The site on this helix-turn-helix transcriptional regulator from the TACK group poses a problem of mixed chemistry. Aromatic and aliphatic side chains lie among lysines and acidic residues, on helices and an adjoining loop, so a binder has to cover nonpolar surface without stranding the polar groups beside it.

The target sequence, possibly one domain of the protein, was: MQSQSSIEEGKNIKKPQKAGIFEENGVLYVNGDEYIIRVTSALANSTRLFILKYIKEHESDVGEIADLIKQSKANASAQIKKLEEAGLIRTTYKPGQRGVKKITVSNVKQIVINLE

The starting binder was a nanobody (VHH): QVQLQESGGGLVQAGDSLRLSCAASGRGFEFYVMGWFRQAPGKEREFVAASLLQTYYADSVKGRFTISRNNAKNTVYLQMNSLKPEDTAVYYCVALEGRKGYDPSDPSDYAYWGQGTQVTVSS

Predicted complex (target, then binder):
């Protein structure tokens, strides 16, 4: 068996899996050890899990999240960043009364972790 | 709209334990601050305990009372240990949807109130 970058054959009949975190139609596909660890680590915290579930129903800025979970804005921002780096949420900007408003959103309904 | 139904009140002696339950109707229970207030005869409503991500207790019950919740059953509980005659009151289940600026100890923040259950602790 020869291994080449353009061909992945001999051990697998299934399609080649590119390492990374990919979202399609509300499903987050997670391939490769580094990305699996990142996503599972982001979810292995009750505060981050609460935030993720909450913003799926309520668009929220960092200040609203900080107040909801009774933590500083710095701590809330760190929690949001871990979720964002895992592809579980994203921050976006919308027009506000005093310029732009940074809000958190998520469309992820399901996570698929590919172990091989 | 949320409706709250308390149960588990009764007459007990000092030193006994009771467990209050509150069943909530409606969607999104996990995002609600669920709590308990009490009102003794001739007194104002007094904060007892509340739960969302964190738990909160009045100083007078800390160490004796434990709030817990089961989000799958839409139920919040108040375990009351080492009861004293001064714990005698009508206990109200309360709910407010988590939001910016909420204060778990402020009765005016709670949009939903149960009918109350009587707890009487005799000497």

Numbering runs sequentially along each chain and follows no antibody scheme. All structures and outcomes here were computed, and none was measured experimentally. Each round was built on and compared with the template, the best design up to that point.

## Round 1: Y102→D

Binder Y102, in CDR3, lay against target L68 and K70 and hydrogen-bonded to the backbone of L68, while its own backbone bonded to K70. With aspartate there, the design ranked worse and was dropped. No reliable binding pose emerged. Aspartate is probably too short and polar to replace the ring, even with a lysine nearby.

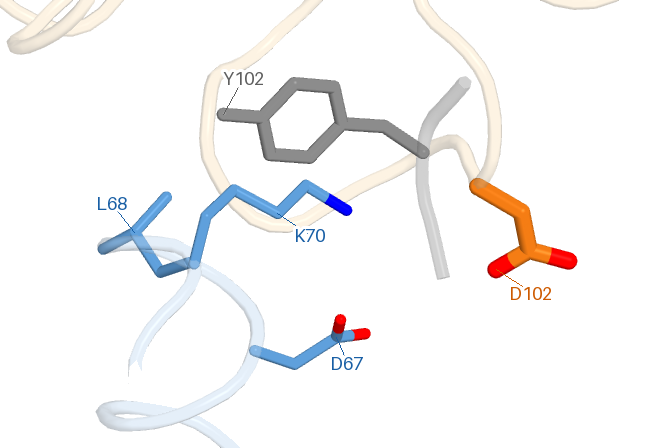
Y102→D laid onto the earlier design's pose near target D67, L68 and K70, with the old side chain gray, the new one orange and target residues blue. Only one of the repeated predictions is pictured each time, with dashes for its possible hydrogen bonds; the discussion ignores those that don't recur across predictions.

## Round 2: L53→V

Binder L53, in CDR2, touched target T47, F50 and I69. Predicted affinity rose with valine, and this design became the template. V53 kept the same partners, so the compact, branched side chain may simply fit better. The gain came despite losses in CDR3: the hydrogen bonds from E97 to target H58 and from the G98 backbone to target Y54, and the contact of K100 with target E64.

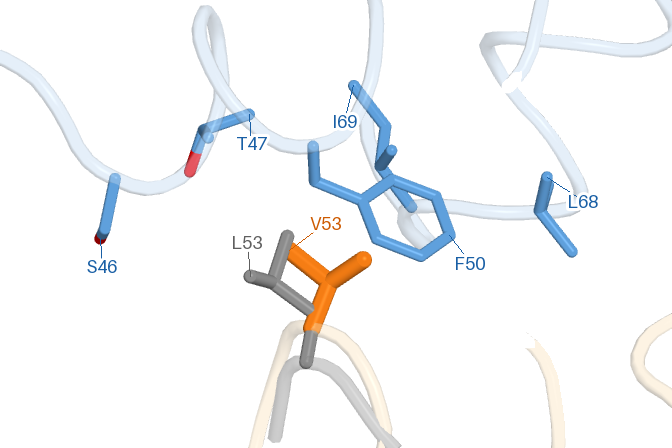
L53→V among target S46, T47, F50, L68 and I69.

## Round 3: Y102→P

Proline replaced the binder tyrosine that rested on target L68 and K70 and hydrogen-bonded to both. The variant ranked far worse and was discarded. Its placement on the target was uncertain. Proline lacks both the aromatic side chain and a backbone NH, and it may also have bent the loop.

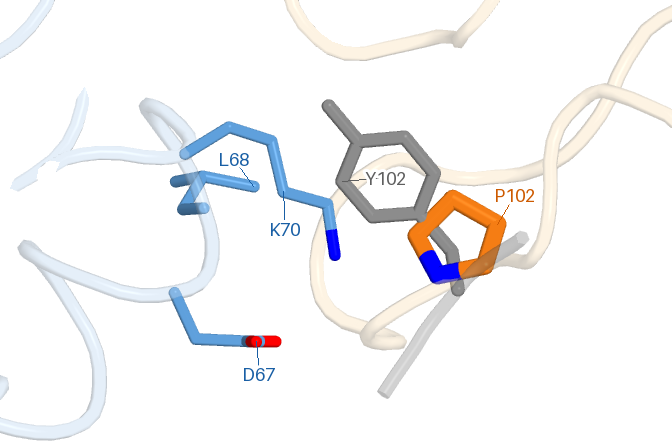
Y102→P laid onto the earlier design's pose, with target D67, L68 and K70.

## Round 4: Y102→T

The same tyrosine, spanning target L68 and K70, was changed to threonine. Predicted affinity fell sharply, so the template stood. The complex could not be modelled with confidence. Threonine has a hydroxyl, but presumably holds it too close to the main chain to reach the L68 backbone.

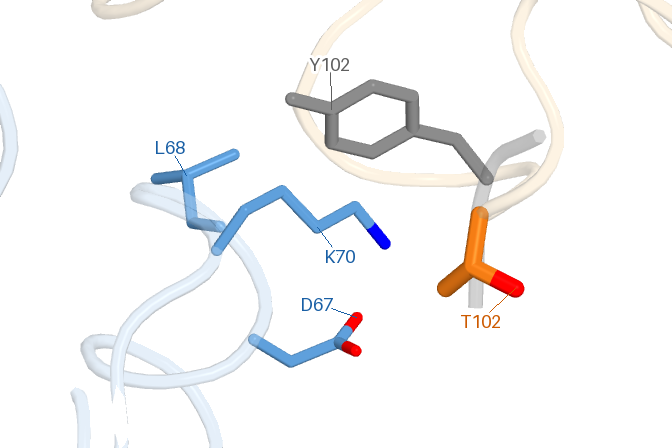
Y102→T laid onto the earlier design's pose beside target D67, L68 and K70.

## Round 5: Y102→R

Arginine was next to replace binder Y102 and its contacts with target L68 and K70. This design was predicted to bind much more weakly and was set aside. It had no dependable pose. Arginine has the reach, but it is flexible and would bring a positive charge close to K70.

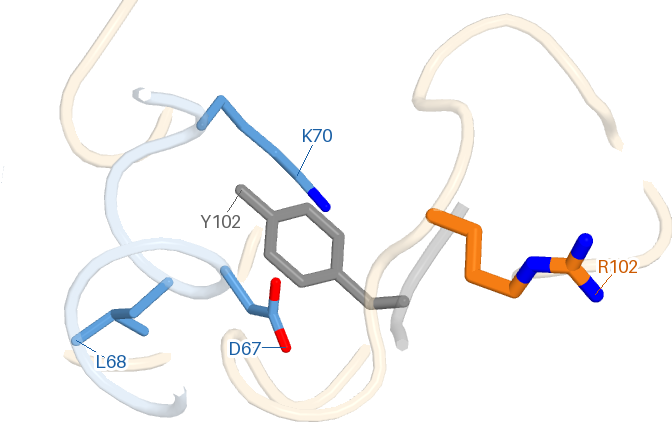
Y102→R with target D67, L68 and K70.

## Round 6: F31→Y

Binder F31, in CDR1, sat against target F50, K53, Y54, E57 and H58. Adding a hydroxyl made the design rank far worse, and phenylalanine stayed. No trustworthy pose was found. The ring may be so closely enclosed that a hydroxyl has neither room nor a partner.

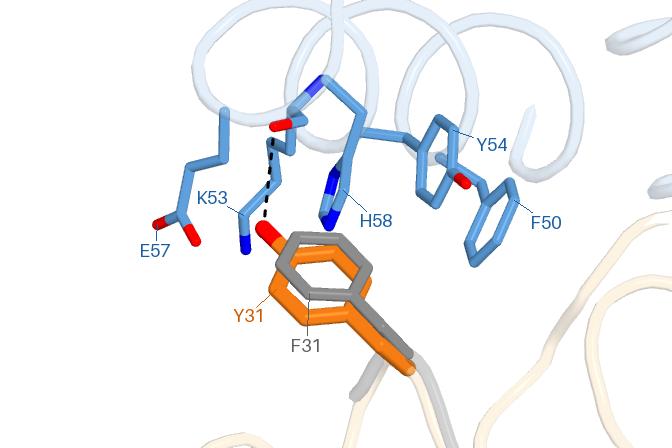
F31→Y among target F50, K53, Y54, E57 and H58.

## Round 7: G98→I

Binder G98, in CDR3, only grazed target Y54 and L68. The isoleucine variant was predicted to bind more tightly and took over as the template. I98 nestled against target F50, Y54 and L68, although binder L52 lost a contact with L68. The new side chain likely filled a hydrophobic space that glycine had left open.

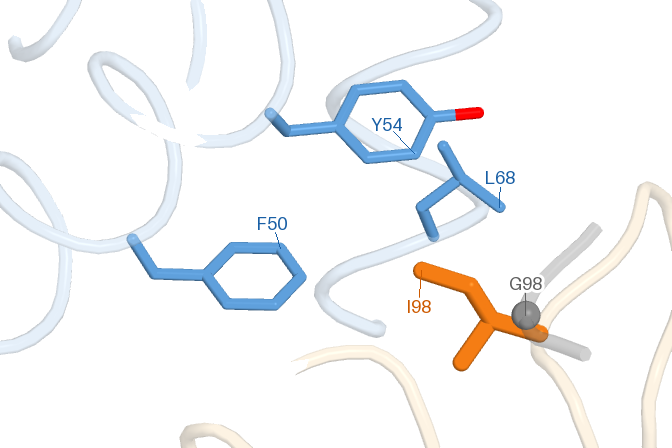
G98→I with target F50, Y54 and L68.

## Round 8: Y56→A/G101→P

Binder Y56, in CDR2, leaned on target K70, and the backbone of G101, in CDR3, hydrogen-bonded to target D67. Together the substitutions lowered predicted affinity steeply, and neither was kept. The resulting pose was unreliable. Alanine removes the ring beside K70, while proline removes a backbone NH and restricts the loop, so either or both could be responsible.

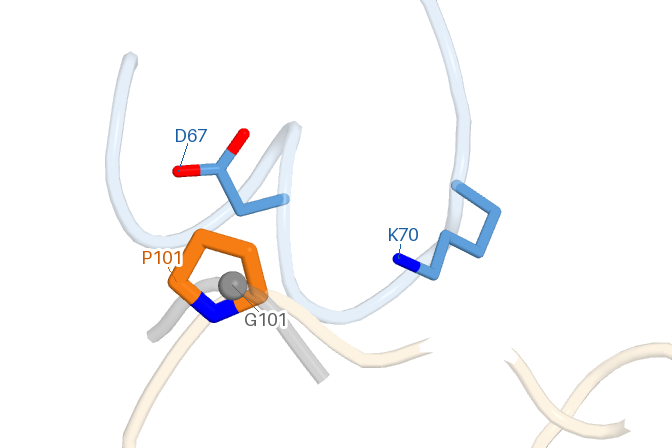
G101→P near target D67 and K70.

## Round 9: E30→Y/M34→L

In CDR1, binder E30 formed a salt bridge with target K53, while M34 had no consistent contact with the target. The double substitution ranked better and became the template. Y30 lay against target F50 and K53, and L34 remained out of steady contact. A ring covering nonpolar surface may be worth more than an exposed salt bridge, but L34 could have helped from within the nanobody, and the two were not tried separately.

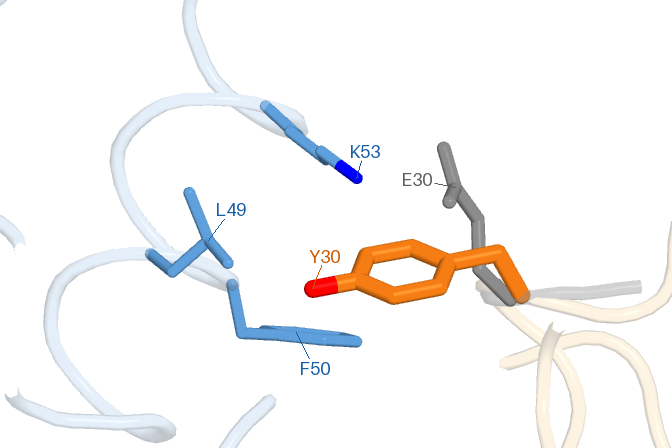
E30→Y beside target L49, F50 and K53.

## Round 10: L52→R

Binder L52, in CDR2, rested on target F50. Arginine brought a large fall in predicted affinity and was not adopted. R52 still touched F50, but binder I98 lost its contact with target Y54. A long, charged side chain at the edge of this hydrophobic cluster probably disturbed its neighbors.

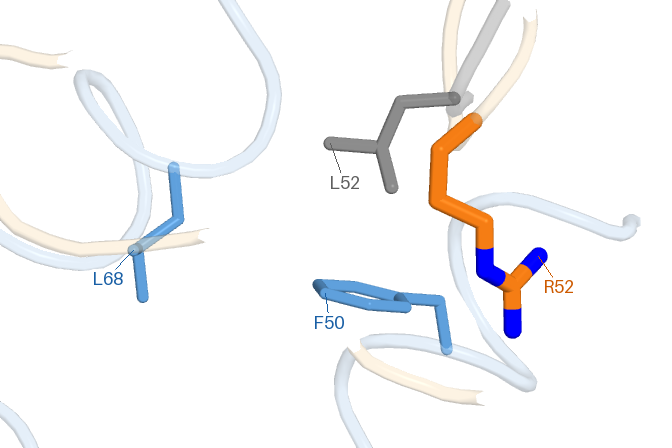
L52→R with target F50 and L68.

## Round 11: I98→N

Binder I98, which contacted target F50, Y54 and L68, was exchanged for asparagine. The design ranked far worse, leaving the template unchanged. It could not be placed confidently on the target. An amide among these largely nonpolar side chains would likely give up water without gaining enough hydrogen bonds in return.

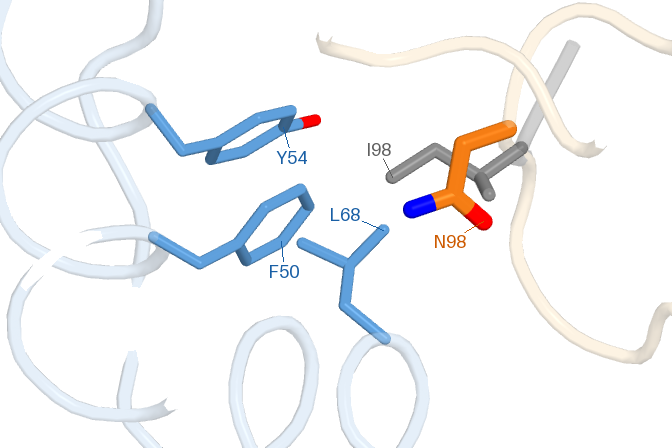
I98→N among target F50, Y54 and L68.

## Round 12: K100→H

Binder K100, in CDR3, made only glancing contact with target D67 and L68. With histidine, predicted affinity was essentially unchanged, and the template kept its lysine. H100 did form a hydrogen bond to D67. At the rim of the interface, that bond may merely have replaced one with water.

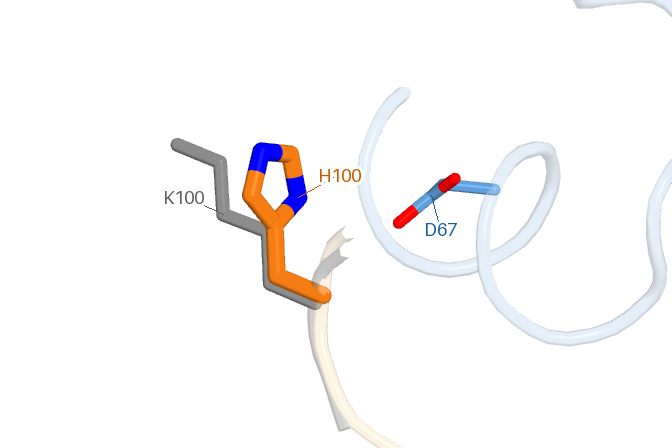
K100→H next to target D67.

## Round 13: V53→N/K100→H

Binder V53 touched target T47, F50 and I69, and K100 brushed D67 and L68. The variant was predicted to bind more weakly, and both substitutions were left behind. N53 hydrogen-bonded to T47 and, through its backbone, to target S46, while still touching F50 and I69. H100 again bonded to D67, and binder Q54 traded its bond to the target K70 backbone for one to Q71. Since K100→H alone was neutral, asparagine is the likelier cause, perhaps because its new bonds did not repay putting an amide against nonpolar residues.

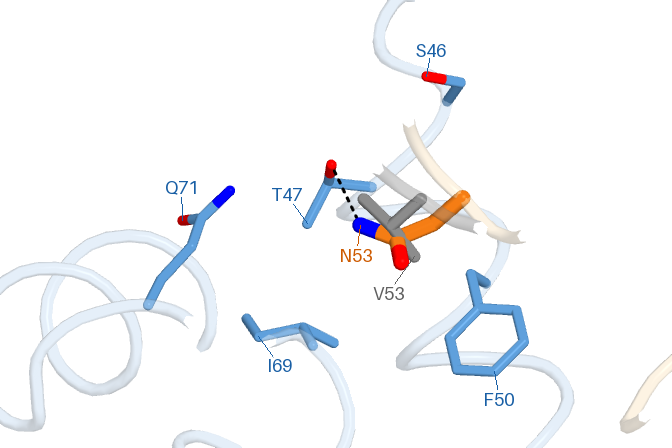
V53→N with target S46, T47, F50, I69 and Q71.

## Round 14: Y102→L

Leucine replaced binder Y102, which still lay along target L68 and K70 and hydrogen-bonded to both. It ranked far worse and was not carried forward. L102 kept only the backbone bond to K70, and binder Q54 lost its bond to the K70 backbone. Hydrophobic bulk alone seems insufficient here. Taken with the other substitutions at 102, this suggests a need for the flat ring, its hydroxyl, or both.

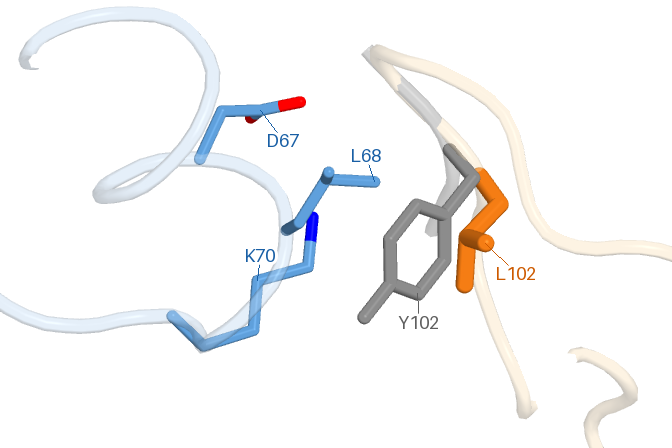
Y102→L beside target D67, L68 and K70.

## Round 15: V53→Y/I98→V

Binder V53 met target T47, F50 and I69, while I98 met F50, Y54 and L68. Predicted affinity fell for the pair, and the template was retained. Y53 kept valine's partners, reached target S46 and hydrogen-bonded to the I69 backbone, but V98 touched only L68. Binder Q54 and Y56 both lost their hold on target K70. The larger ring may have pushed CDR2 aside, or the shorter valine may have left a gap, and this round cannot separate the two.

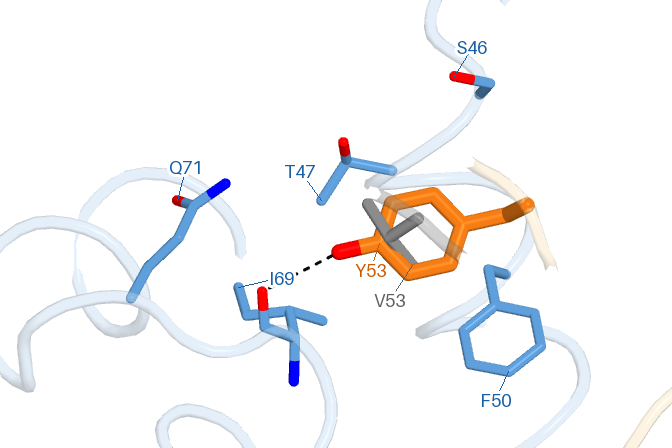
V53→Y among target S46, T47, F50, I69 and Q71.

## Round 16: I98→L

Binder I98, seated against target F50, Y54 and L68, was swapped for its isomer. The leucine design ranked worse, and isoleucine stayed. L98 touched the same residues, but binder Q54 lost its hydrogen bond to the target K70 backbone. The local contacts do not explain the result, though different branching may have shifted how the nanobody sat.

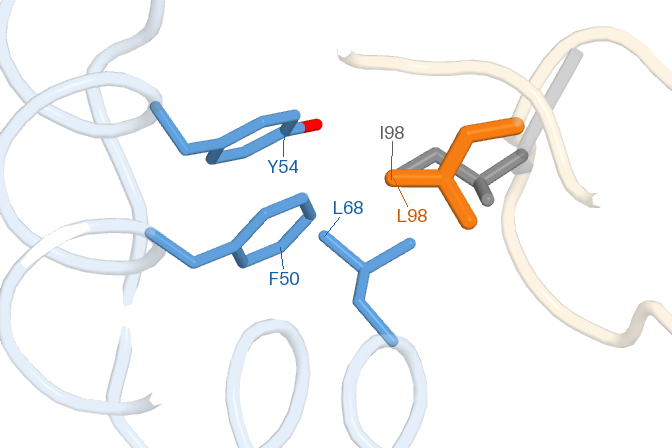
I98→L with target F50, Y54 and L68.

## The resulting design

The best design overall came from round 9 and carried E30→Y/M34→L/L53→V/G98→I. It ranked far better than the start, and its predicted interface was moderately confident.

Its sequence was: QVQLQESGGGLVQAGDSLRLSCAASGRGFYFYVLGWFRQAPGKEREFVAASLVQTYYADSVKGRFTISRNNAKNTVYLQMNSLKPEDTAVYYCVALEIRKGYDPSDPSDYAYWGQGTQVTVSS

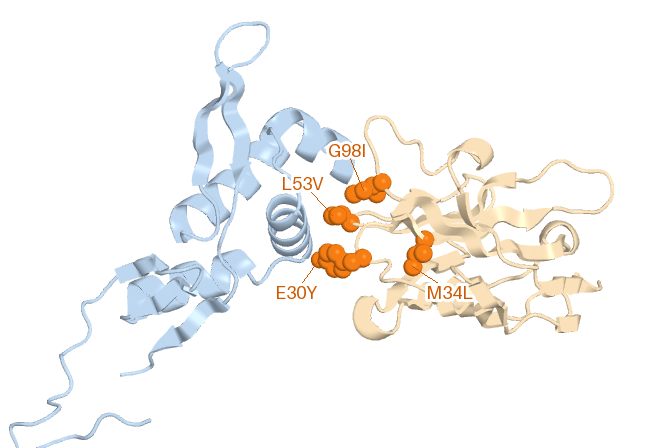
The whole final complex, with the target pale blue, the binder pale orange and side chains that differ from the start as orange spheres.

## What this target wants

The predictions favored a close hydrophobic fit around target F50, which was contacted by binder positions 30, 31, 52, 53 and 98. They preferred phenylalanine at 31, leucine at 52, a compact valine at 53 and isoleucine at 98, where it also reached target Y54 and L68. Tyrosine at 30 was favored in combination with leucine at 34.

Along target D67 to K70, the models relied on hydrogen bonds involving backbone atoms, made by binder Q54, G101 and Y102, with Y56 resting against K70. Tyrosine at 102 outranked every replacement tried, whereas position 100 accepted lysine or histidine.

The predictions argued against polar or charged side chains at 52, 98 and probably 53, a hydroxyl on the ring at 31, and the combination Y56→A/G101→P. Extra side-chain hydrogen bonds did not by themselves raise predicted affinity, and even swaps between leucine and its close relatives changed the ranking.